# Reading mutations in a minibinder against a winged helix-turn-helix regulator

The starting design is a helical minibinder of 85 residues that rests mainly its second and fourth helices against its target, a winged helix-turn-helix transcriptional regulator from Comamonadaceae. All structures and mutation effects here are inferred by computation, not measured.

Target sequence: MPNPTLSEPLAPVSDAPDFSSMREHAGAAAAMLRLLGNEDRLMLLCQMAEQARTVAQLEQLTGIRQPSLSQQLGVLRREGLVSTQREGKFIWYQLADARAWELMQVVHQLFCGAAAGSKQP

Starting binder sequence: MSEESRAEVRRLYPEGGTKLKFRIYELLKEGRKEEAIRVLERVRGKFSPEEAEFYFEMLRENLIEIGISEGVADEVFEEAARRAQ

A model of the two together, with the target as the first chain:
């Protein structure tokens, strides 16, 4: 019933969906998912999603040994998912991507937390 | 700043390091600056002044690294520090 003549909605969508923008978003999402599609990197990201960790802590918590540990952290850092901060004699690795952090919350929920039936983590 | 103080800050707020960072990030991206300041002020009140300076400088730098403009980060962190005096 409302006619767009003089009562046009406040911000009419003048553009149809922009398919090139949709493709760019899908490309970025796919790239992120490919980075997460590695078991060792997922375990590292889960630990860093909880808090910043040193390399020694990551080795202890995940069981990933050198040199694979350094190689996987290097991938994550080059792709911008984690960053480092030097404090004293330690290098602290931390999650550095908000979308990766949100994805890790969902992954944990689906595979580790209540998603395992009614068991709690 | 001593190593013991840094270790104590990390031990007391392990969840706050990452969760706080991404909460402040989200608030600032949504334009909710006043709410971000209040959260930072509240958390800052749980530290000694020396601990707070160390922790919040680190947090400010990390927010800039993930995309918050330096100007916004400086404004928000300076105001939170001012309110916590």

On binder helix 2, Thr18, Phe22 and Tyr25 cover a largely nonpolar patch that includes target Ala49, Leu95, Ala98 and Trp101, while binder Lys21 hydrogen-bonds to the backbone of target Leu95. Helix 4 lies across the target's more polar strands, with binder Phe54 against target Glu87 and binder Met58 against target Gln85.

Each design mutates the best binder so far, called the baseline.

## 1. Arg10Pro and Glu57His

What happens when Arg10, in a loop, becomes proline and Glu57, on helix 4, becomes histidine?

Result: The pair is predicted to be advantageous and becomes the baseline. Arg10 touched only target Trp92, whereas Pro10 also meets target Thr54 and Phe90. His57 hydrogen-bonds to target Glu87, plausibly suiting that acid better than a glutamate with no steady partner. The binder shifts, setting its Tyr13 against target Gln51, Ala52 and Trp92. Either mutation could account for the gain.

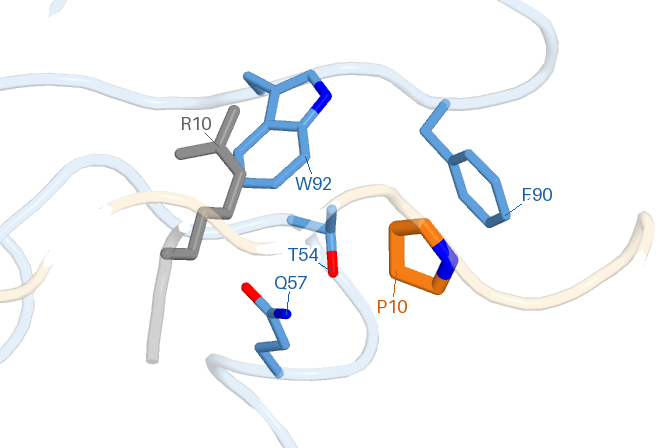
Arg10Pro, with the old side chain in gray laid onto the new pose, the new one in orange, and target Thr54, Gln57, Phe90 and Trp92 in blue. Here and below, any dashes link polar atoms that lie close in one sampled model; the discussion ignores those that don't recur across predictions.

## 2. Thr18Asn and Met58Leu

How does the binder fare with Thr18Asn on helix 2 and Met58Leu on helix 4?

Result: The calculation strongly disfavors this design. In the baseline, Thr18 hydrogen-bonds to the target backbone at Met48 and Gln51 and nestles among target Ala49, Leu95 and Trp101. Met58 spans target Gln85, Glu87 and Trp92. Two well-connected residues change together, and the variant cannot be placed reliably, so its contacts are unknown.

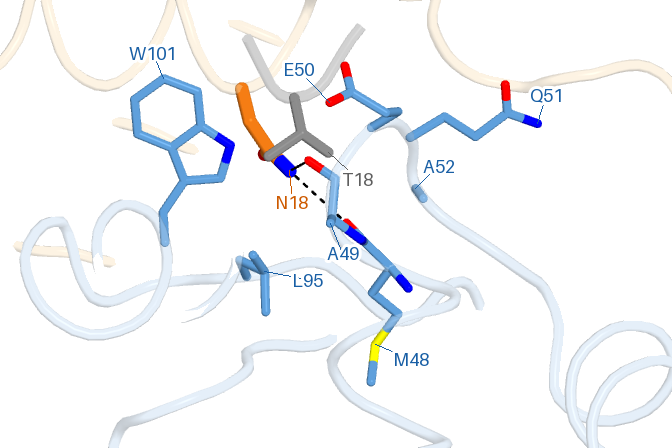
Thr18Asn, shown with target Met48 through Ala52, Leu95 and Trp101.

## 3. Phe54Tyr and Glu61Arg

What do Phe54Tyr and Glu61Arg, which add a hydroxyl and reverse a charge, do on helix 4?

Result: Together they are expected to hurt. Phe54 lay against target Glu87 and Trp92, but Tyr54 keeps only the former, and binder Met58 also loses the tryptophan. Arg61 finds no lasting partner where Glu61 grazed target Gln85. Reduced packing around target Trp92 may explain the decline.

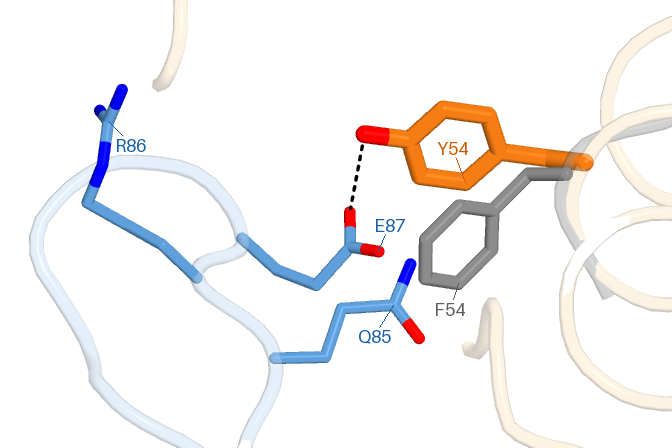
Phe54Tyr, with the old binder laid onto the new pose beside target Gln85, Arg86 and Glu87.

## 4. Arg44Phe and His57Glu

What follows from combining Arg44Phe on helix 3 with a return to glutamate at position 57?

Result: The combination is predicted to diminish binding. Position 44 has no steady target contact in either form. Glu57 gives up histidine's hydrogen bond to target Glu87 and merely brushes target Gln85. Placing one acid near another is a likely cause, although Arg44Phe could act through the binder's fold.

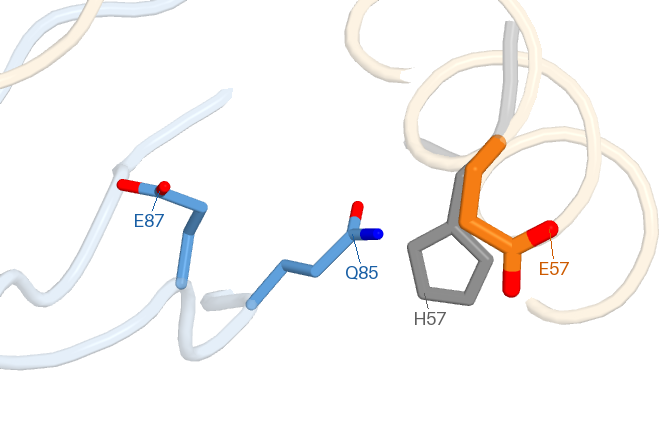
His57Glu, shown with target Gln85 and Glu87.

## 5. Ser48Thr, Glu61Lys and Phe77Leu

How do Ser48Thr in a loop, Glu61Lys on helix 4 and Phe77Leu on helix 5 work together?

Result: They are predicted to boost binding greatly, and all three enter the baseline. Glu61 only grazed target Gln85, whereas Lys61 lies against it and forms a salt bridge with target Glu87. Binder Lys21 gains a hydrogen bond to target Gln94, though some contacts farther along helix 4 disappear.

Positions 48 and 77 stay off the interface, so lysine is the most visible explanation, but it is not tested alone. Charge may not suffice, since arginine made no such bridge in design 3.

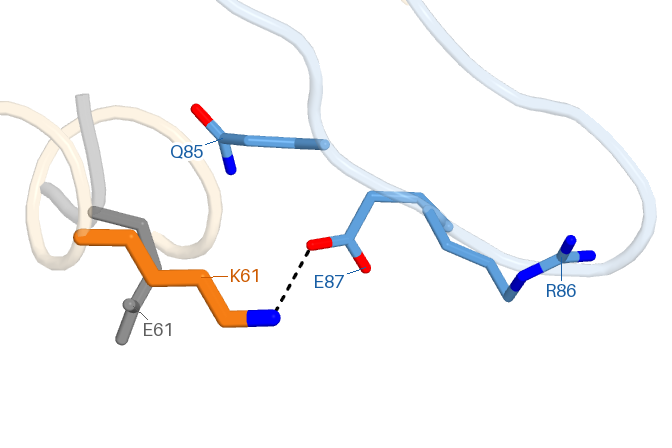
Glu61Lys, shown with target Gln85, Arg86 and Glu87.

## 6. Lys19Ala

What is the effect of shortening Lys19 on helix 2 to alanine?

Result: This single mutation is predicted to be very damaging. Ala19 still touches target Trp101, as lysine did, so the direct contact does not explain the drop. Nearby, binder Thr18 loses its backbone hydrogen bond to target Glu50, and binder Lys21 its bond to target Gln94. The longer side chain may help seat helix 2.

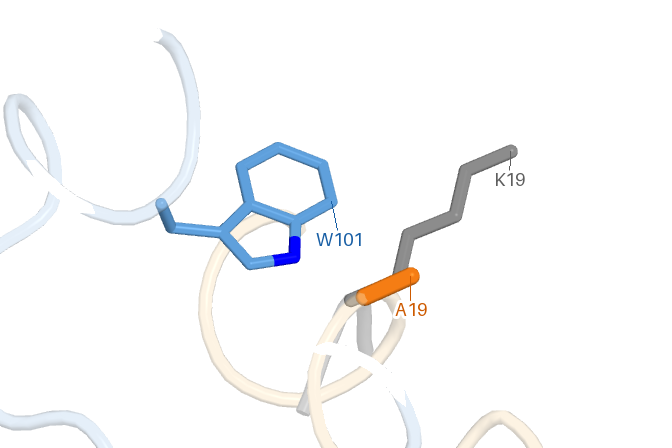
Lys19Ala, shown with target Trp101.

## 7. Ser5Gln, Leu12Phe and Pro14Asn

What if Ser5Gln on helix 1 accompanies Leu12Phe and Pro14Asn in the following loop?

Result: The trio is heavily disfavored by the calculation. Position 5 remains without a partner, Phe12 loses leucine's faint contact with target Trp92, and Asn14 skims target Gln51 but no longer Glu50. The binder shifts, and its Gly16 loses a backbone hydrogen bond to target Glu50. Proline's rigidity may have helped shape this loop, but the three effects cannot be separated.

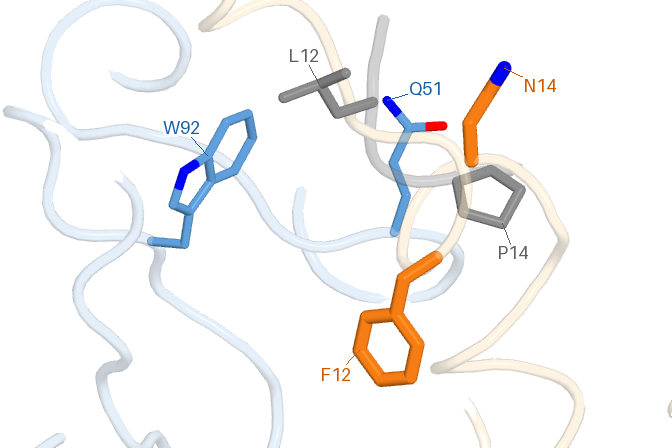
Pro14Asn and Leu12Phe, shown with target Gln51 and Trp92.

## 8. Pro10Arg, Phe54Leu and Met58Leu

How does restoring Arg10 play out alongside leucines at positions 54 and 58?

Result: This design is expected to hurt considerably. Arg10 trades proline's contact with target Phe90 for a salt bridge to target Glu87. Both leucines lose the packing against target Glu87 and Trp92, and in the shifted pose binder Tyr13 leaves target Gln51 and Ala52. The new salt bridge apparently cannot make up for these losses.

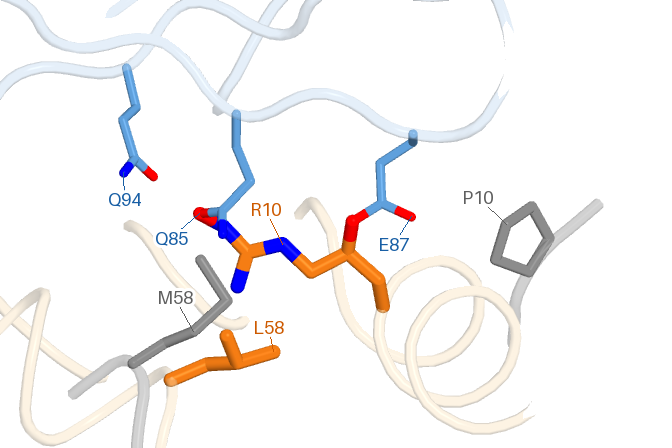
Met58Leu and Pro10Arg, with the old binder laid onto the new pose beside target Gln85, Glu87 and Gln94.

## 9. Thr18Leu and Met58His

What comes of putting a nonpolar leucine at position 18 and a polar histidine at 58?

Result: The pair is predicted to be very harmful. No dependable bound arrangement emerges. Leucine lacks the hydroxyl that lets Thr18 bond to the target backbone, and histidine is less flexible than methionine, so either change could disturb the fit.

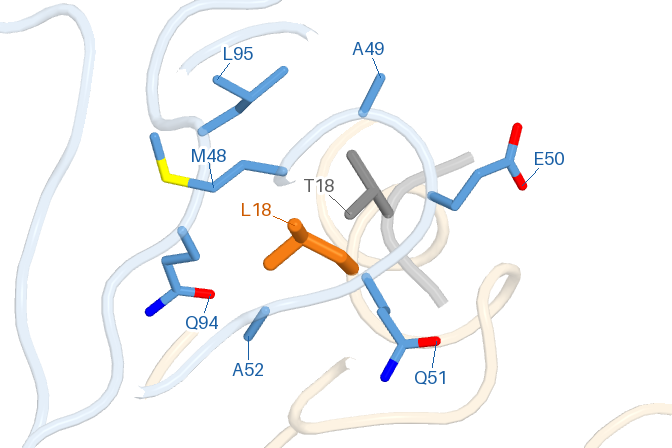
Thr18Leu, laid onto the earlier design's pose beside target Met48 through Ala52, Gln94 and Leu95.

## 10. Val9Leu and Met58His

How does Met58His behave when paired instead with Val9Leu in the loop?

Result: Binding is predicted to diminish sharply. Neither valine nor leucine at position 9 holds a target contact. His58 keeps target Gln85 and Glu87, even hydrogen-bonding to the latter, but loses target Trp92. The binder moves, and its Gly17 and Thr18 lose their backbone bonds to target Glu50. The added polar bond seems a poor exchange for methionine's fit, though Leu9 may contribute.

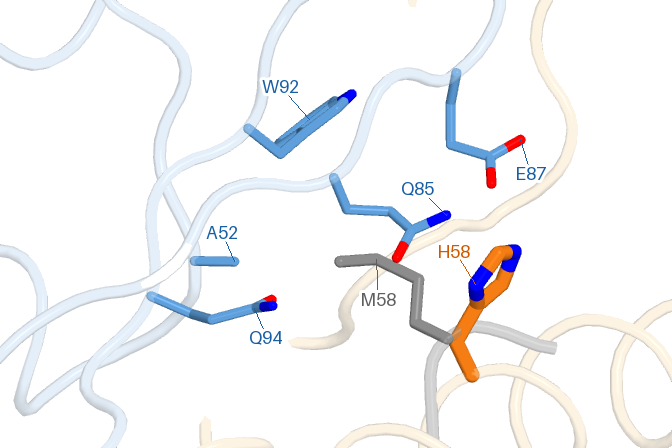
Met58His, shown with target Ala52, Gln85, Glu87, Trp92 and Gln94.

## 11. Phe54Trp

What does a larger aromatic ring do at position 54?

Result: The calculation strongly disfavors Phe54Trp. Trp54 retains the packing on target Glu87 and Trp92 and adds a hydrogen bond to that glutamate. However, binder Lys61 loses its salt bridge to the same residue, and binder Lys21 its bond to target Gln94. The bigger ring may improve its own contacts at the expense of others.

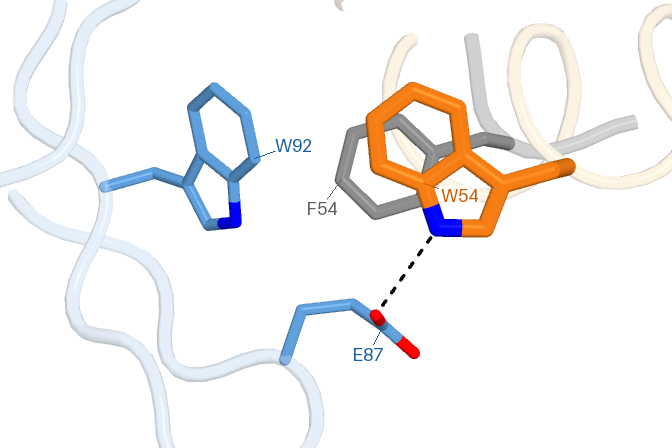
Phe54Trp, shown with target Glu87 and Trp92.

## 12. Met58Leu

What does Met58Leu do on its own?

Result: Even alone, it is predicted to be highly damaging. Methionine stretched across target Gln85, Glu87 and Trp92, while leucine only grazes the first two. Binder Tyr13 also loses its packing on target Gln51 and Trp92. Both side chains are hydrophobic, so methionine's longer, unbranched shape is probably what matters.

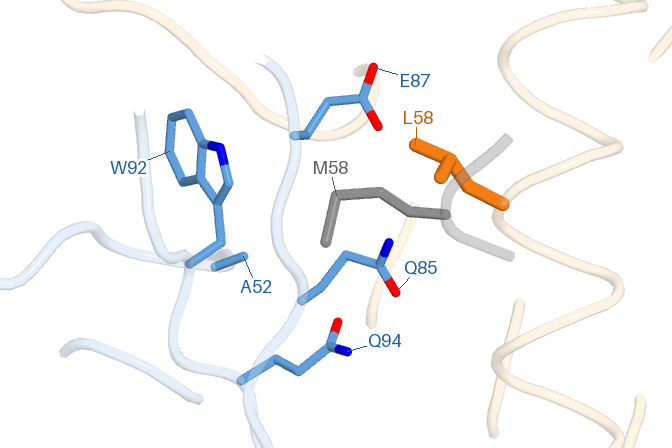
Met58Leu, shown with target Ala52, Gln85, Glu87, Trp92 and Gln94.

## 13. Ser5Asn, Val9Leu and Lys21Ser

What happens with Ser5Asn on helix 1, Val9Leu in the loop and Lys21Ser on helix 2?

Result: These mutations are expected to hurt badly, and the variant's placement is uncertain. Of the three original residues, only Lys21 held steady contacts, hydrogen-bonding to target Gln94 and the backbone of target Leu95. Serine is probably too short to reach them, but the other mutations may share the blame.

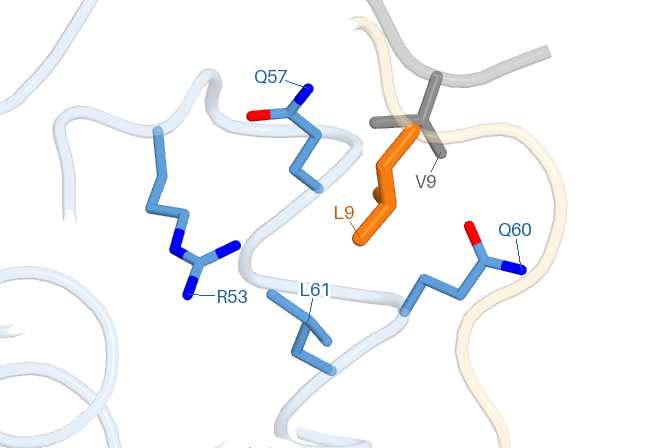
Val9Leu, shown with target Arg53, Gln57, Gln60 and Leu61.

## 14. Val9Thr

How does the loop respond when Val9 becomes threonine, similar in shape but more polar?

Result: Val9Thr is predicted to be helpful and joins the baseline. Thr9 lightly touches target Phe90, where valine had no steady contact, and neighboring Pro10 regains its packing on target Thr54. These modest contact changes suggest that the loop settles better against the target.

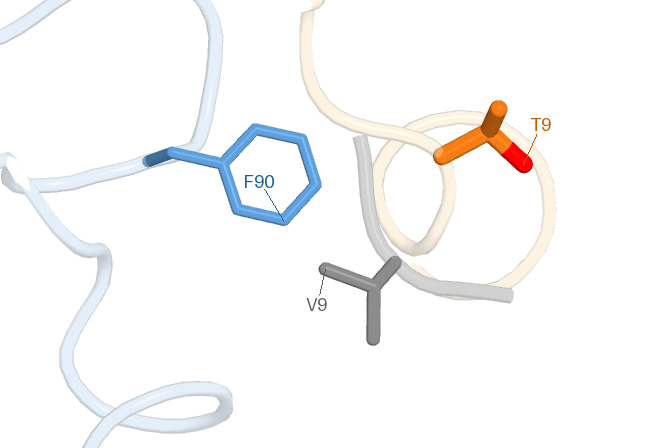
Val9Thr, with the old binder laid onto the new pose beside target Phe90.

## 15. Ala7Tyr, Thr9Leu and Gly16Lys

What is the effect of three larger residues, with Ala7Tyr on helix 1 and Thr9Leu and Gly16Lys in the loop?

Result: The set is predicted to be markedly harmful. Positions 7 and 9 lose their light contacts with target Phe90, and Lys16 lacks glycine's backbone bond to target Glu50. As the pose shifts, binder Pro10 leaves target Thr54, Phe90 and Trp92. Glycine may permit a turn that lysine resists, although this design does not isolate it.

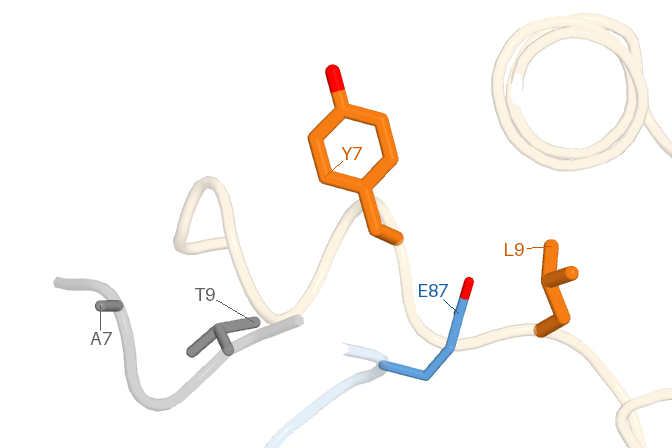
Ala7Tyr and Thr9Leu, with the old binder laid onto the new pose beside target Glu87.

## 16. Glu3Arg and Glu15Leu

What if two acids are replaced, through Glu3Arg on helix 1 and Glu15Leu in the loop?

Result: The pair is predicted to diminish binding substantially. Position 3 has no steady contact either way. Leu15 removes a like charge near target Glu50, which might look attractive, but gains no partner. The binder shifts, breaking the backbone bonds from its Tyr13 to target Gln51 and its Gly16 to target Glu50. Loop placement may matter more than the apparent repulsion.

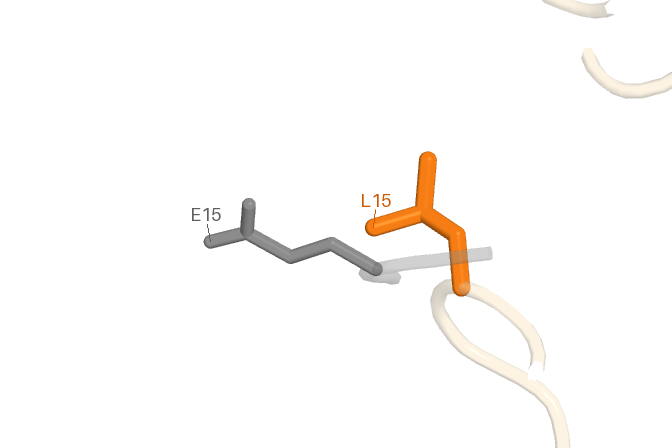
Glu15Leu, with the old binder laid onto the new pose and no target residue near enough to draw.

## 17. Phe54Leu and Met58Leu

How do Phe54Leu and Met58Leu fare with Pro10 left in place?

Result: They are strongly disfavored by the calculation. Neither leucine keeps steady contact with the target, whereas both original residues pressed against target Glu87 and Trp92. Contacts gained elsewhere, such as binder Ile66 on target Ala96, do not appear to compensate. Since Met58Leu is already predicted to be damaging alone, the share of Phe54Leu is unknown.

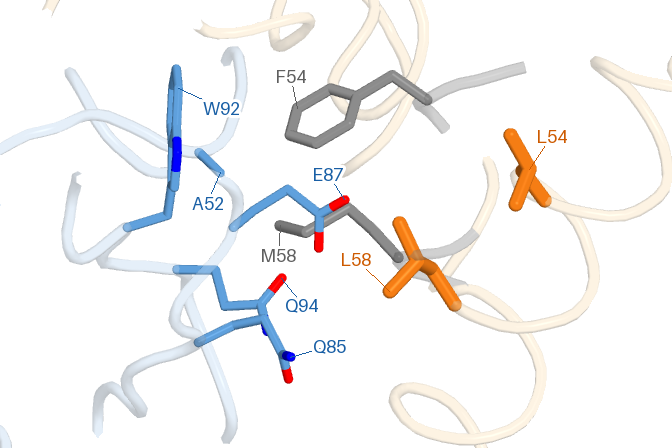
Met58Leu and Phe54Leu, shown with target Ala52, Gln85, Glu87, Trp92 and Gln94.

## The overall best design

Design 14 is the best of the series and is strongly favored over the start by the calculation, with a confidently predicted interface. It carries Val9Thr, Arg10Pro, Ser48Thr, Glu57His, Glu61Lys and Phe77Leu.

Final binder sequence: MSEESRAETPRLYPEGGTKLKFRIYELLKEGRKEEAIRVLERVRGKFTPEEAEFYFHMLRKNLIEIGISEGVADEVLEEAARRAQ

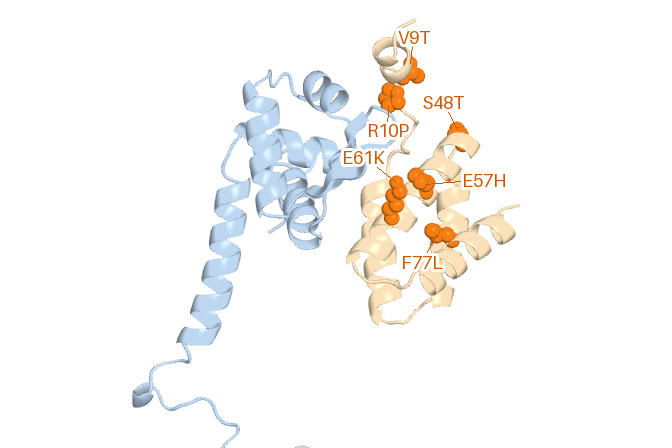
The final complex, with the target in pale blue, the binder in pale orange and side chains that differ from the start as orange spheres.

## What this target wants from a binder

In the binder's first loop, the predictions favor a small, polar Thr9 and the rings of Pro10 and Tyr13 against the surface around target Trp92. Binder Gly16 and Gly17 then bring the backbone close enough to hydrogen-bond with that of target Glu50.

On helix 2, they favor the compact hydroxyl side chain of Thr18 for bonding to the target backbone, and aromatic Phe22 over the patch from target Leu95 to Trp101. Long lysines suit positions 19 and 21, the first lying on target Trp101 and the second reaching target Gln94 and Leu95.

On helix 4, they favor a plain phenyl ring at 54 and a flexible methionine at 58, both against target Glu87 and Trp92. Beside them, His57 and Lys61 appear preferable to acids. In the final model His57 hydrogen-bonds to target Glu87, while Lys61 rests on target Gln85 without its earlier salt bridge.

The predictions argue most directly against Lys19Ala, Phe54Trp and Met58Leu, each tested alone. Combined mutations also advise caution in replacing binder Thr18 or Lys21, or adding bulk to the loop. Against this target, a new hydrogen bond or salt bridge is seldom predicted to pay if it costs the packing on target Trp92 or the backbone bonds to target Glu50.